The target is a STAS domain-containing protein from Thauera.

Target sequence: MSASIAEVFRPEGALTILGRVEPVLEEGRRRLAAGDVSIDLSALVEADSVVVAMLLDWQRAARRAGHRLEIRALPDGLQSLADLYGVDGLLAAAGEEAR

Starting antibody Fv, with the heavy chain (HC) and light chain (LC) each numbered sequentially: VH: EVQLVESGAEVVKPGASVKMSCKASGYTFTKHYMHWIKQTPGQGLEWIGAINPKKDEISYTQKFKVKATLTSDKSSSTAYMQLSSLTSEDSAVYFCARNISNLPTGMDYWGQGTSVTVSS VL: DIVMTQSPASLTVSLGQRATISCRASKSLGELSSFFMHWYQQRPGQPPKLLIYLLDILYSGVPARFNGSGSGTDFTLNIHPVEEEDAATYYCQHLEGYVYTFGSGTKLEIK

In silico complex, binder last:
């Protein structure tokens, strides 16, 4: 049942409050419903605080499905927000989440 | 310790301009937007606008686009707001507030406010 | 532009009871837009201070008796149990398209 390899989801372009982020949000939800996901943010050309809201939503989707979520390459401006907002557990090394 | 220290109270005549300051300390000034907020008795809080001091990018609420001018000085870690063509309706307390980050979010530290009184 | 209307404008609550403060958006907010709801407390003679950000996350040092929730048009700040230090005015704030809108404010008194 459990795949031992997390699927990588690497959104591109801009994820900003002014942007149309709903397709990316829904794709992350769909993947997390199907299995473990590693979300790689390195291909974003622009990101703002909407990404923190997306991470919170994806964390809830992962918990509902019983799947693991890992976040890689969080943009620097968002690191302090991630720490403050309590999503820093998602930024730990792959497989670091407490069992 | 993060601190925002605002300039002192102003008593001015109608038609004048006033420029107030907000000196920041305890953090990297260019890593946080600075907001300005108006408070009048009975009217609550009104967002005027914000400046990103790293890029000098500025946003205003439509109501304040002509009334307010936001600037900043990176070398002194100070944000400024100038209000022009003052009327009695501009009498208020004006707060500066730090954005949580350099990205649009909430406001975690506030100055003590600058009181502006426009007397006829 | 979105208008945030709070209700009630003023309420009085007995010590130890529940205070419920509503913030209503003039149009329905999307799921992500709803996360950009923040709450501030302003005690008399003081600047506002942040209580809750991103809908329901407590800011550092804020007691667990504060709780934020909501979606769509209807957002709520709950305080339970109410304590004497909670006497203040409470404001919601929403961020949409780089524009910040404060709610109309709710004054809480403790009896």
């Amino acid at each position: 049942m459990s795949a031992s390899i997390a699927e990588v989801f690497r959104p591109e372009g801009a994820l900003t409050i002014l942007g149309r982020v709903e397709p990316v949000l829904e794709e992350g939800r769909r993947r997390l419903a199907a299995g473990d996901v590693s979300i790689d943010l390195s291909a974003l050309v622009e990101a703002d605080s909407v990404v923190v809201a997306m991470l919170l939503d994806w964390q809830r989707a992962a918990r509902r499905a019983g799947h693991r979520l890992e976040i890689r390459a969080l943009p620097d401006g968002l690191q302090s927000l991630a720490d403050l907002y309590g999503v820093d557990g998602l930024l730990a090394a792959a497989g670091e989440e407490a069992r | 310790e993060v601190q925002l220290v605002e300039s002192g109270a102003e008593v001015v005549k109608p038609g004048a301009s006033v420029k107030m300051s907000c000196k920041a300390s305890g953090y990297t000034f260019t890593k946080h937007y600075m907001h300005w907020i108006k408070q009048t008795p009975g009217q609550g809080l009104e967002w005027i606008g914000a400046i990103n001091p790293k890029k000098d990018e500025i946003s205003y609420t439509q109501k304040f686009k002509v009334k307010a001018t936001l600037t900043s000085d990176k070398s002194s870690s100070t944000a400024y707001m100038q209000l022009s063509s003052l009327t009695s309706e501009d009498s208020a307390v004006y707060f500066c507030a730090r954005n949580i980050s350099n990205l649009p979010t909430g406001m975690d530290y506030w100055g003590q406010g600058t009181s502006v009184t426009v007397s006829s | 532009d979105i208008v945030m209307t709070q209700s009630p404008a003023s309420l009085t609550v007995s010590l130890g009871q529940r205070a419920t403060i509503s913030c209503r958006a003039s149009k329905s907010l999307g799921e992500l837009s709803s996360f950009f709801m923040h709450w501030y407390q302003q005690r008399p003679g003081q600047p506002p201070k942040l209580l809750i950000y991103l809908l329901d996350i407590l800011y550092s040092g804020v007691p667990a008796r504060f709780n934020g929730s909501g979606s769509g048009t209807d957002f709520t700040l709950n305080i339970h149990p109410v304590e004497e230090e909670d006497a203040a005015t409470y404001y919601c704030q929403h961020l949409e398209g780089y524009v910040y809108t404060f709610g109309s404010g709710t004054k809480l008194e403790i009896k």

All structures and binding outcomes here are computer predictions, not measurements.

## Step 1: HC 100 and 103, LC 56

With HC I100F/L103I and LC D56Q, predicted binding was weaker than for the starting sequence. The mutations added an aromatic ring to CDR-H3, reshaped a leucine and removed a negative charge from CDR-L2. Neither design could be placed reliably on the target, so contacts offered no explanation.

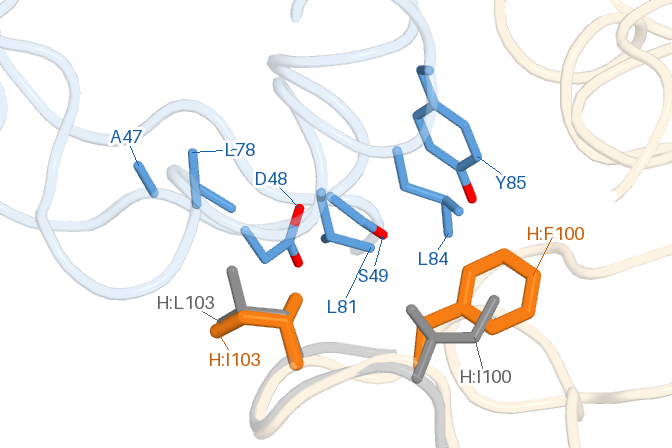
HC I100F/L103I (old side chains gray, new orange) with target residues (blue) including D48, S49 and L81. Only one of the repeated predictions is pictured each time, with dashes for its possible hydrogen bonds; the text goes by what most predictions agree on, which may be fewer bonds.

## Step 2: HC 101, LC 35 and 54

HC S101E and LC F35E/L54I came out behind in the prediction. They put acids into CDR-H3 and CDR-L1, one replacing an aromatic ring, and swapped leucine for its isomer in CDR-L2. The binding mode remained uncertain.

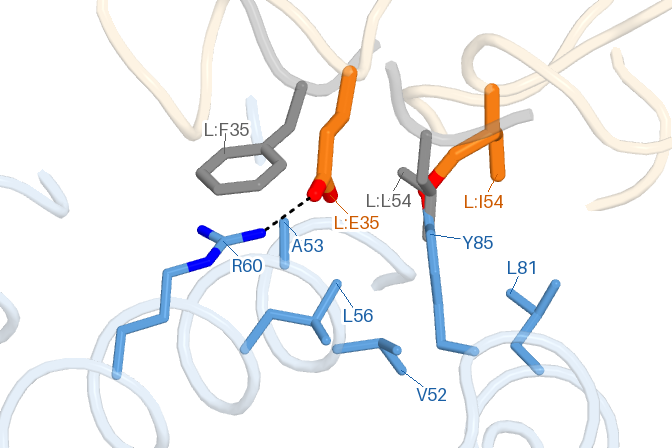
LC F35E/L54I with target A53, L56 and R60.

## Step 3: HC 105, LC 36 and 56

HC T105D and LC F36T/D56E were predicted to impair binding. CDR-H3 gained a charge, CDR-L1 lost a ring and the CDR-L2 acid grew longer, again without a dependable pose to interpret.

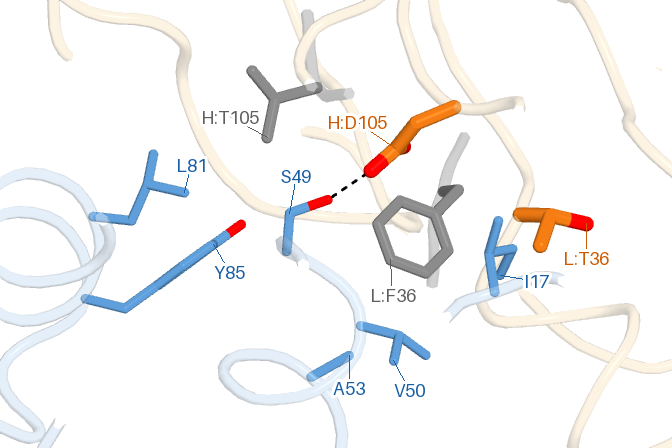
HC T105D and LC F36T with target S49, V50 and L81.

## Step 4: HC 101 and 103

Predicted binding was weaker with HC S101Y/L103R. A bulky tyrosine and a long, positive arginine in CDR-H3 still left the antibody's placement unresolved.

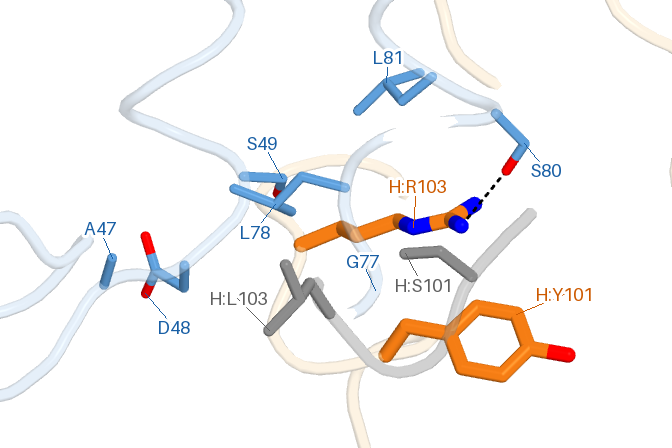
HC S101Y/L103R with target D48, G77 and S80.

## Step 5: HC 102 and 103

HC N102R/L103E fell behind in the prediction. These neighboring opposite charges in CDR-H3 produced no trustworthy contacts, and the starting design remained the parent sequence.

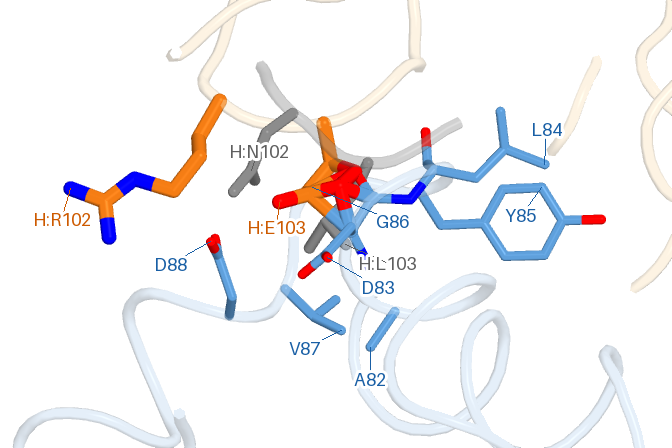
HC N102R/L103E with target D83, L84 and Y85, the old binder overlaid on the new pose.

## Step 6: HC 33, 102 and 105

With HC Y33W/N102P/T105I, the modelled interface improved greatly, and this became the parent sequence. A defined pose emerged: in CDR-H3, HC P102 rested against target G77, while HC I105 grazed target S49 and V52. HC W33, in CDR-H1, made no consistent contact.

Proline restricts the backbone, and both CDR-H3 mutations replaced polar side chains with nonpolar ones. A stiffer, more hydrophobic loop may have suited this surface, though the three contributions could not be separated.

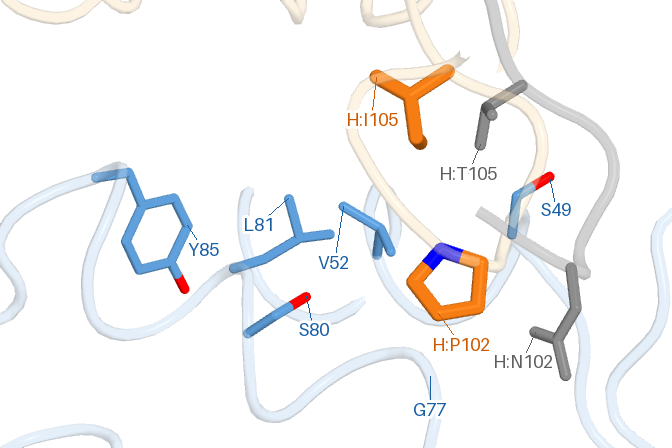
HC N102P/T105I with target S49, V52 and G77.

## Step 7: LC 31, 35 and 36

LC E31K/F35S/F36Y was predicted to impair binding severely. In the parent sequence, LC E31 formed a salt bridge with target R29, despite lying near the like-charged target E26. LC F35 covered target A53, L56, D57 and R60, and LC F36 lay against target S49, V50 and A53.

The variant had no reliable pose. Reversing the charge, removing one ring and adding a hydroxyl to the other could each have disturbed CDR-L1's fit.

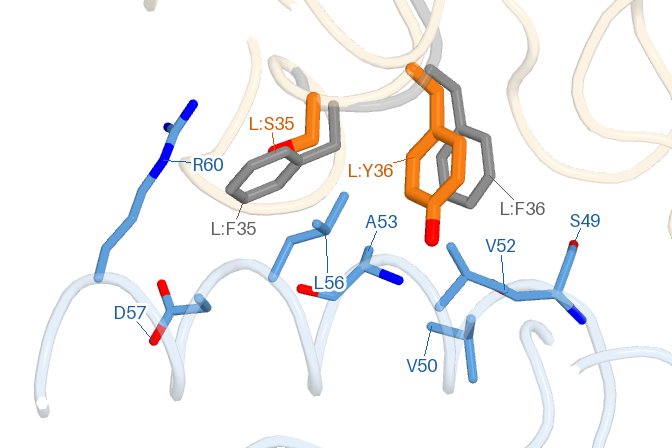
LC F35S/F36Y with target V50, A53 and L56, the variant overlaid on the earlier pose.

## Step 8: HC 100, 102 and 105

HC I100L/P102N/I105T came out far behind in the prediction. HC position 100 had no steady contact with either side chain. The restored HC N102 only brushed target G77, although HC T105 reached target L81.

HC S101 lost target L81, HC L103 lost G77 and LC L54 lost L56, while LC F36 and LC L95 gained target I17. HC W33 was still present, suggesting that it could not account for step 6 alone.

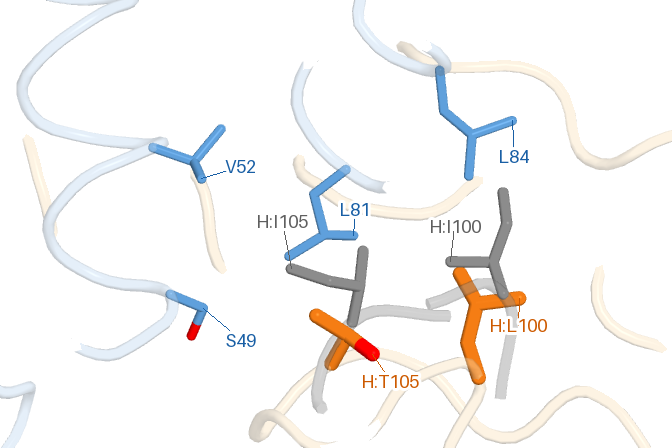
HC I100L/I105T with target S49, V52 and L81.

## Step 9: HC 99 and 103

Predicted binding was stronger with HC N99D/L103P, and both mutations were carried forward. HC position 99 made no stable target contact before or after. HC L103 had pressed against target D48, S49, G77 and L78, whereas proline only skimmed the first two.

Its neighbors took up contacts: HC P102 gained target L78, and HC P104 gained I17 and D48. HC S101 lost its packing with target L81, and LC Y98 its hydrogen bond to target D48. Three consecutive prolines may have held CDR-H3 in a favorable shape, though HC D99 could also have helped indirectly.

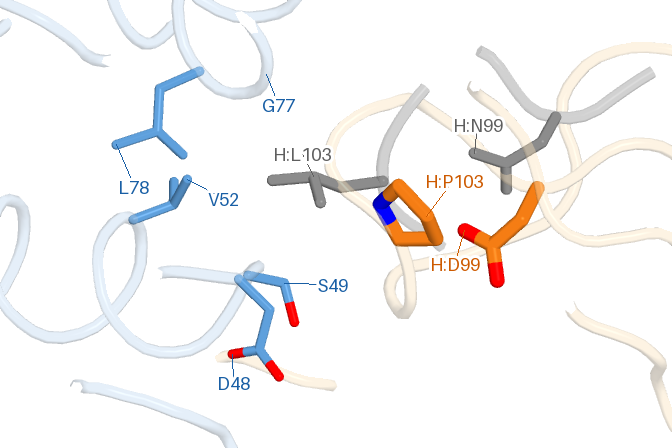
HC N99D/L103P with target D48, S49 and L78.

## Step 10: HC 102, LC 32

The modelled interface deteriorated sharply with HC P102Y and LC L32S. HC P102 had nestled against target V52, L78 and L81, and LC L32 against target L25, A53 and M54. The variant could not be placed with confidence. Tyrosine may have crowded or loosened CDR-H3, while serine offered little to a hydrophobic patch.

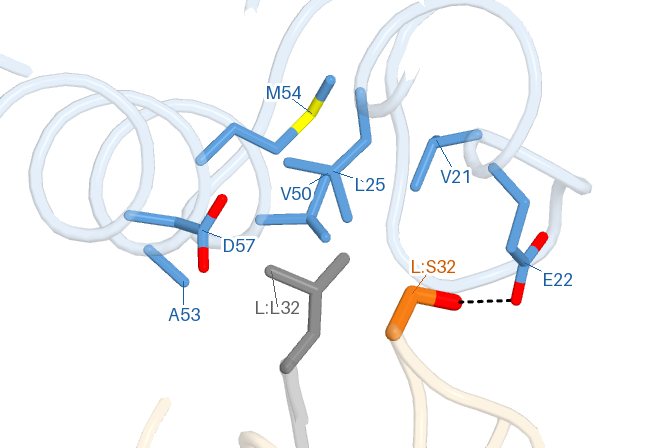
LC L32S with target L25, A53 and M54.

## Step 11: LC 35 and 95

LC F35S/L95I made predicted binding much weaker. Serine gave up the ring's broad contact with the target helix spanning A53 to R60, only grazing A53 and Y85. In CDR-L3, isoleucine kept just a trace of leucine's contact with target I17.

LC L54 and LC I57 gained target Y85, and LC Y98 regained its hydrogen bond to target D48. These apparently could not replace the lost packing.

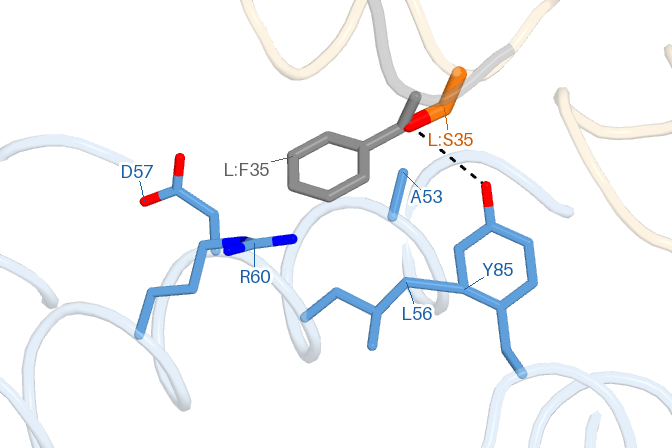
LC F35S with target A53, L56, R60 and Y85.

## Step 12: HC 103 and 105

HC P103L/I105T was predicted to impair binding greatly, and left no dependable pose. In the parent sequence, HC P103 lightly touched target D48 and S49, while HC I105 sat against target S49 and L81. Leucine at HC 103 had been compatible with a defined pose in step 6, so the smaller, more polar threonine or the combination may have been responsible.

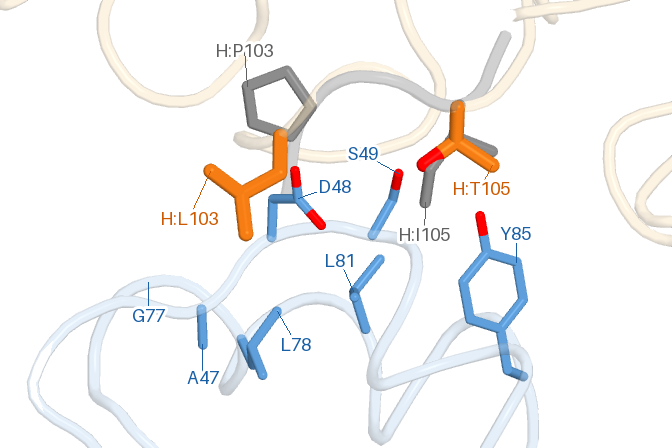
HC P103L/I105T with target D48, S49 and L81.

## Step 13: LC 35 and 36

LC F35Y/F36L finished far behind in the prediction. LC Y35 added a hydrogen bond to target D57 but lost target L56. Where LC F36 had covered target I17, S49, V50 and A53, leucine only brushed the first two.

HC P103 moved against target D48 and S49, and LC L32 gained V50, but HC P102 lost L78 and HC P104 lost I17 and D48. The broad ring at LC 36 may have helped seat both loops.

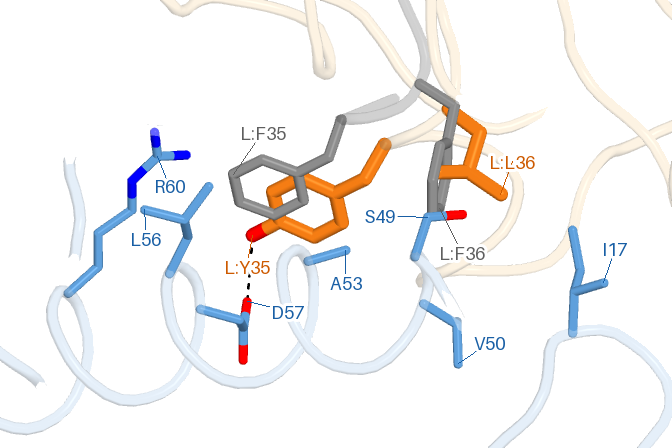
LC F35Y/F36L with target I17, V50, L56 and D57.

## Step 14: LC 32 and 35

With LC L32F/F35Y, predicted binding was far weaker. LC F32 kept leucine's partners and added target V21 and V50. LC Y35 hydrogen-bonded to target D57 and R60 but no longer packed against A53, L56 or R60, and LC L95 lost target I17. As in step 13, new hydrogen bonds did not appear to compensate for lost nonpolar contact.

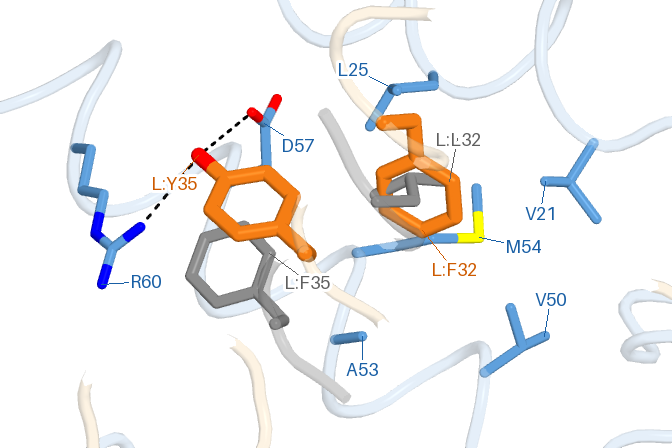
LC L32F/F35Y with target V21, V50, D57 and R60.

## Step 15: LC 32 and 55

The modelled interface deteriorated badly with LC L32Y/L55W. LC Y32 added target V21 and V50 and a backbone hydrogen bond with target D57. In CDR-L2, LC L55 had grazed target R60, whereas tryptophan found no steady partner.

The pose shifted, perhaps to accommodate the bulk. HC W33 reached target L18, and HC P103 and LC L54 gained backbone hydrogen bonds with target S49 and Y85, respectively. However, LC E31 lost its salt bridge to target R29, LC F35 lost D57 and LC F36 lost I17.

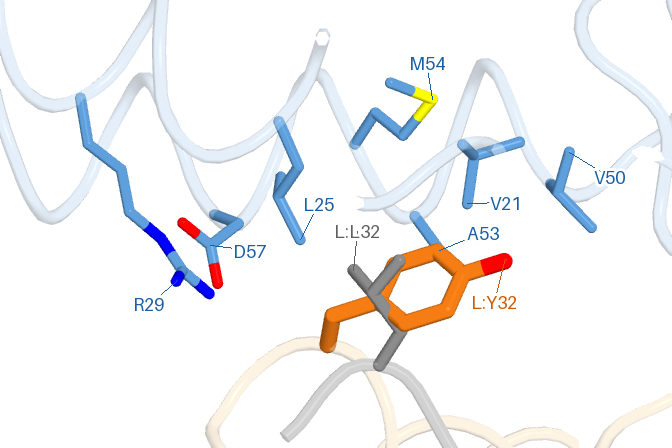
LC L32Y with target V21, R29, V50 and D57.

## Step 16: HC 103, LC 35

HC P103N and LC F35W came out far behind in the prediction. HC N103 lay closer against target D48 and S49 than proline had, while LC W35 kept target A53, L56 and R60 but lost D57.

LC I57 gained target Y85 and LC Y98 hydrogen-bonded to target D48. Yet the HC P102 and HC P104 contacts gained in step 9 disappeared, consistent with HC P103 positioning its neighbors.

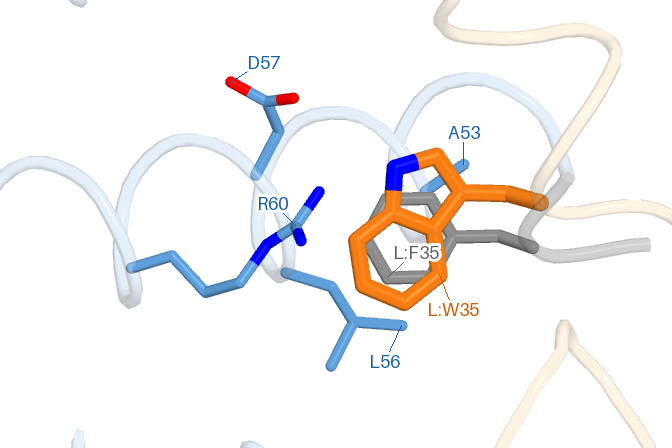
LC F35W with target A53, L56, D57 and R60.

## What this target wants

The best design came from step 9, carrying HC Y33W/N99D/N102P/L103P/T105I and an unchanged LC. Its modelled interface was confident, and its predicted binding far stronger than at the start.

Final sequence: VH: EVQLVESGAEVVKPGASVKMSCKASGYTFTKHWMHWIKQTPGQGLEWIGAINPKKDEISYTQKFKVKATLTSDKSSSTAYMQLSSLTSEDSAVYFCARDISPPPIGMDYWGQGTSVTVSS VL: DIVMTQSPASLTVSLGQRATISCRASKSLGELSSFFMHWYQQRPGQPPKLLIYLLDILYSGVPARFNGSGSGTDFTLNIHPVEEEDAATYYCQHLEGYVYTFGSGTKLEIK

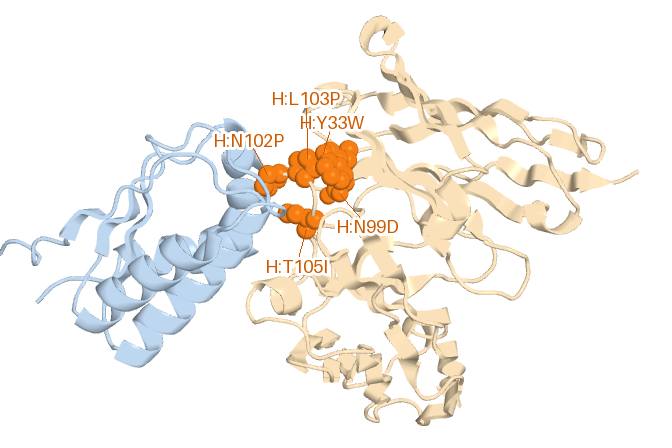
The final complex, with the target pale blue, the binder pale orange and mutated side chains as orange spheres.

The predictions favored a proline-rich, nonpolar CDR-H3. HC P102 met target V52, L78 and L81, HC P104 met I17 and D48, and HC I105 met S49 and L81, with HC P103 probably shaping the loop. Backbone hydrogen bonds joined HC S101 to target S80 and HC P104 to target S49.

On the LC, they favored leucine at 32 against target L25, A53 and M54, and phenylalanines at 35 and 36 over the helix around target A53. LC L54 and LC I57 covered target L56, while LC L95 and LC Y98 covered target I17. Two acids supplied salt bridges, LC E31 to target R29 and LC D56 to target R60.

Because mutations always came in groups, individual preferences remain inferences. The predictions argued against giving up the CDR-H3 prolines or HC I105, shrinking or enlarging LC L32, and trading the CDR-L1 phenylalanines' packing for extra hydrogen bonds.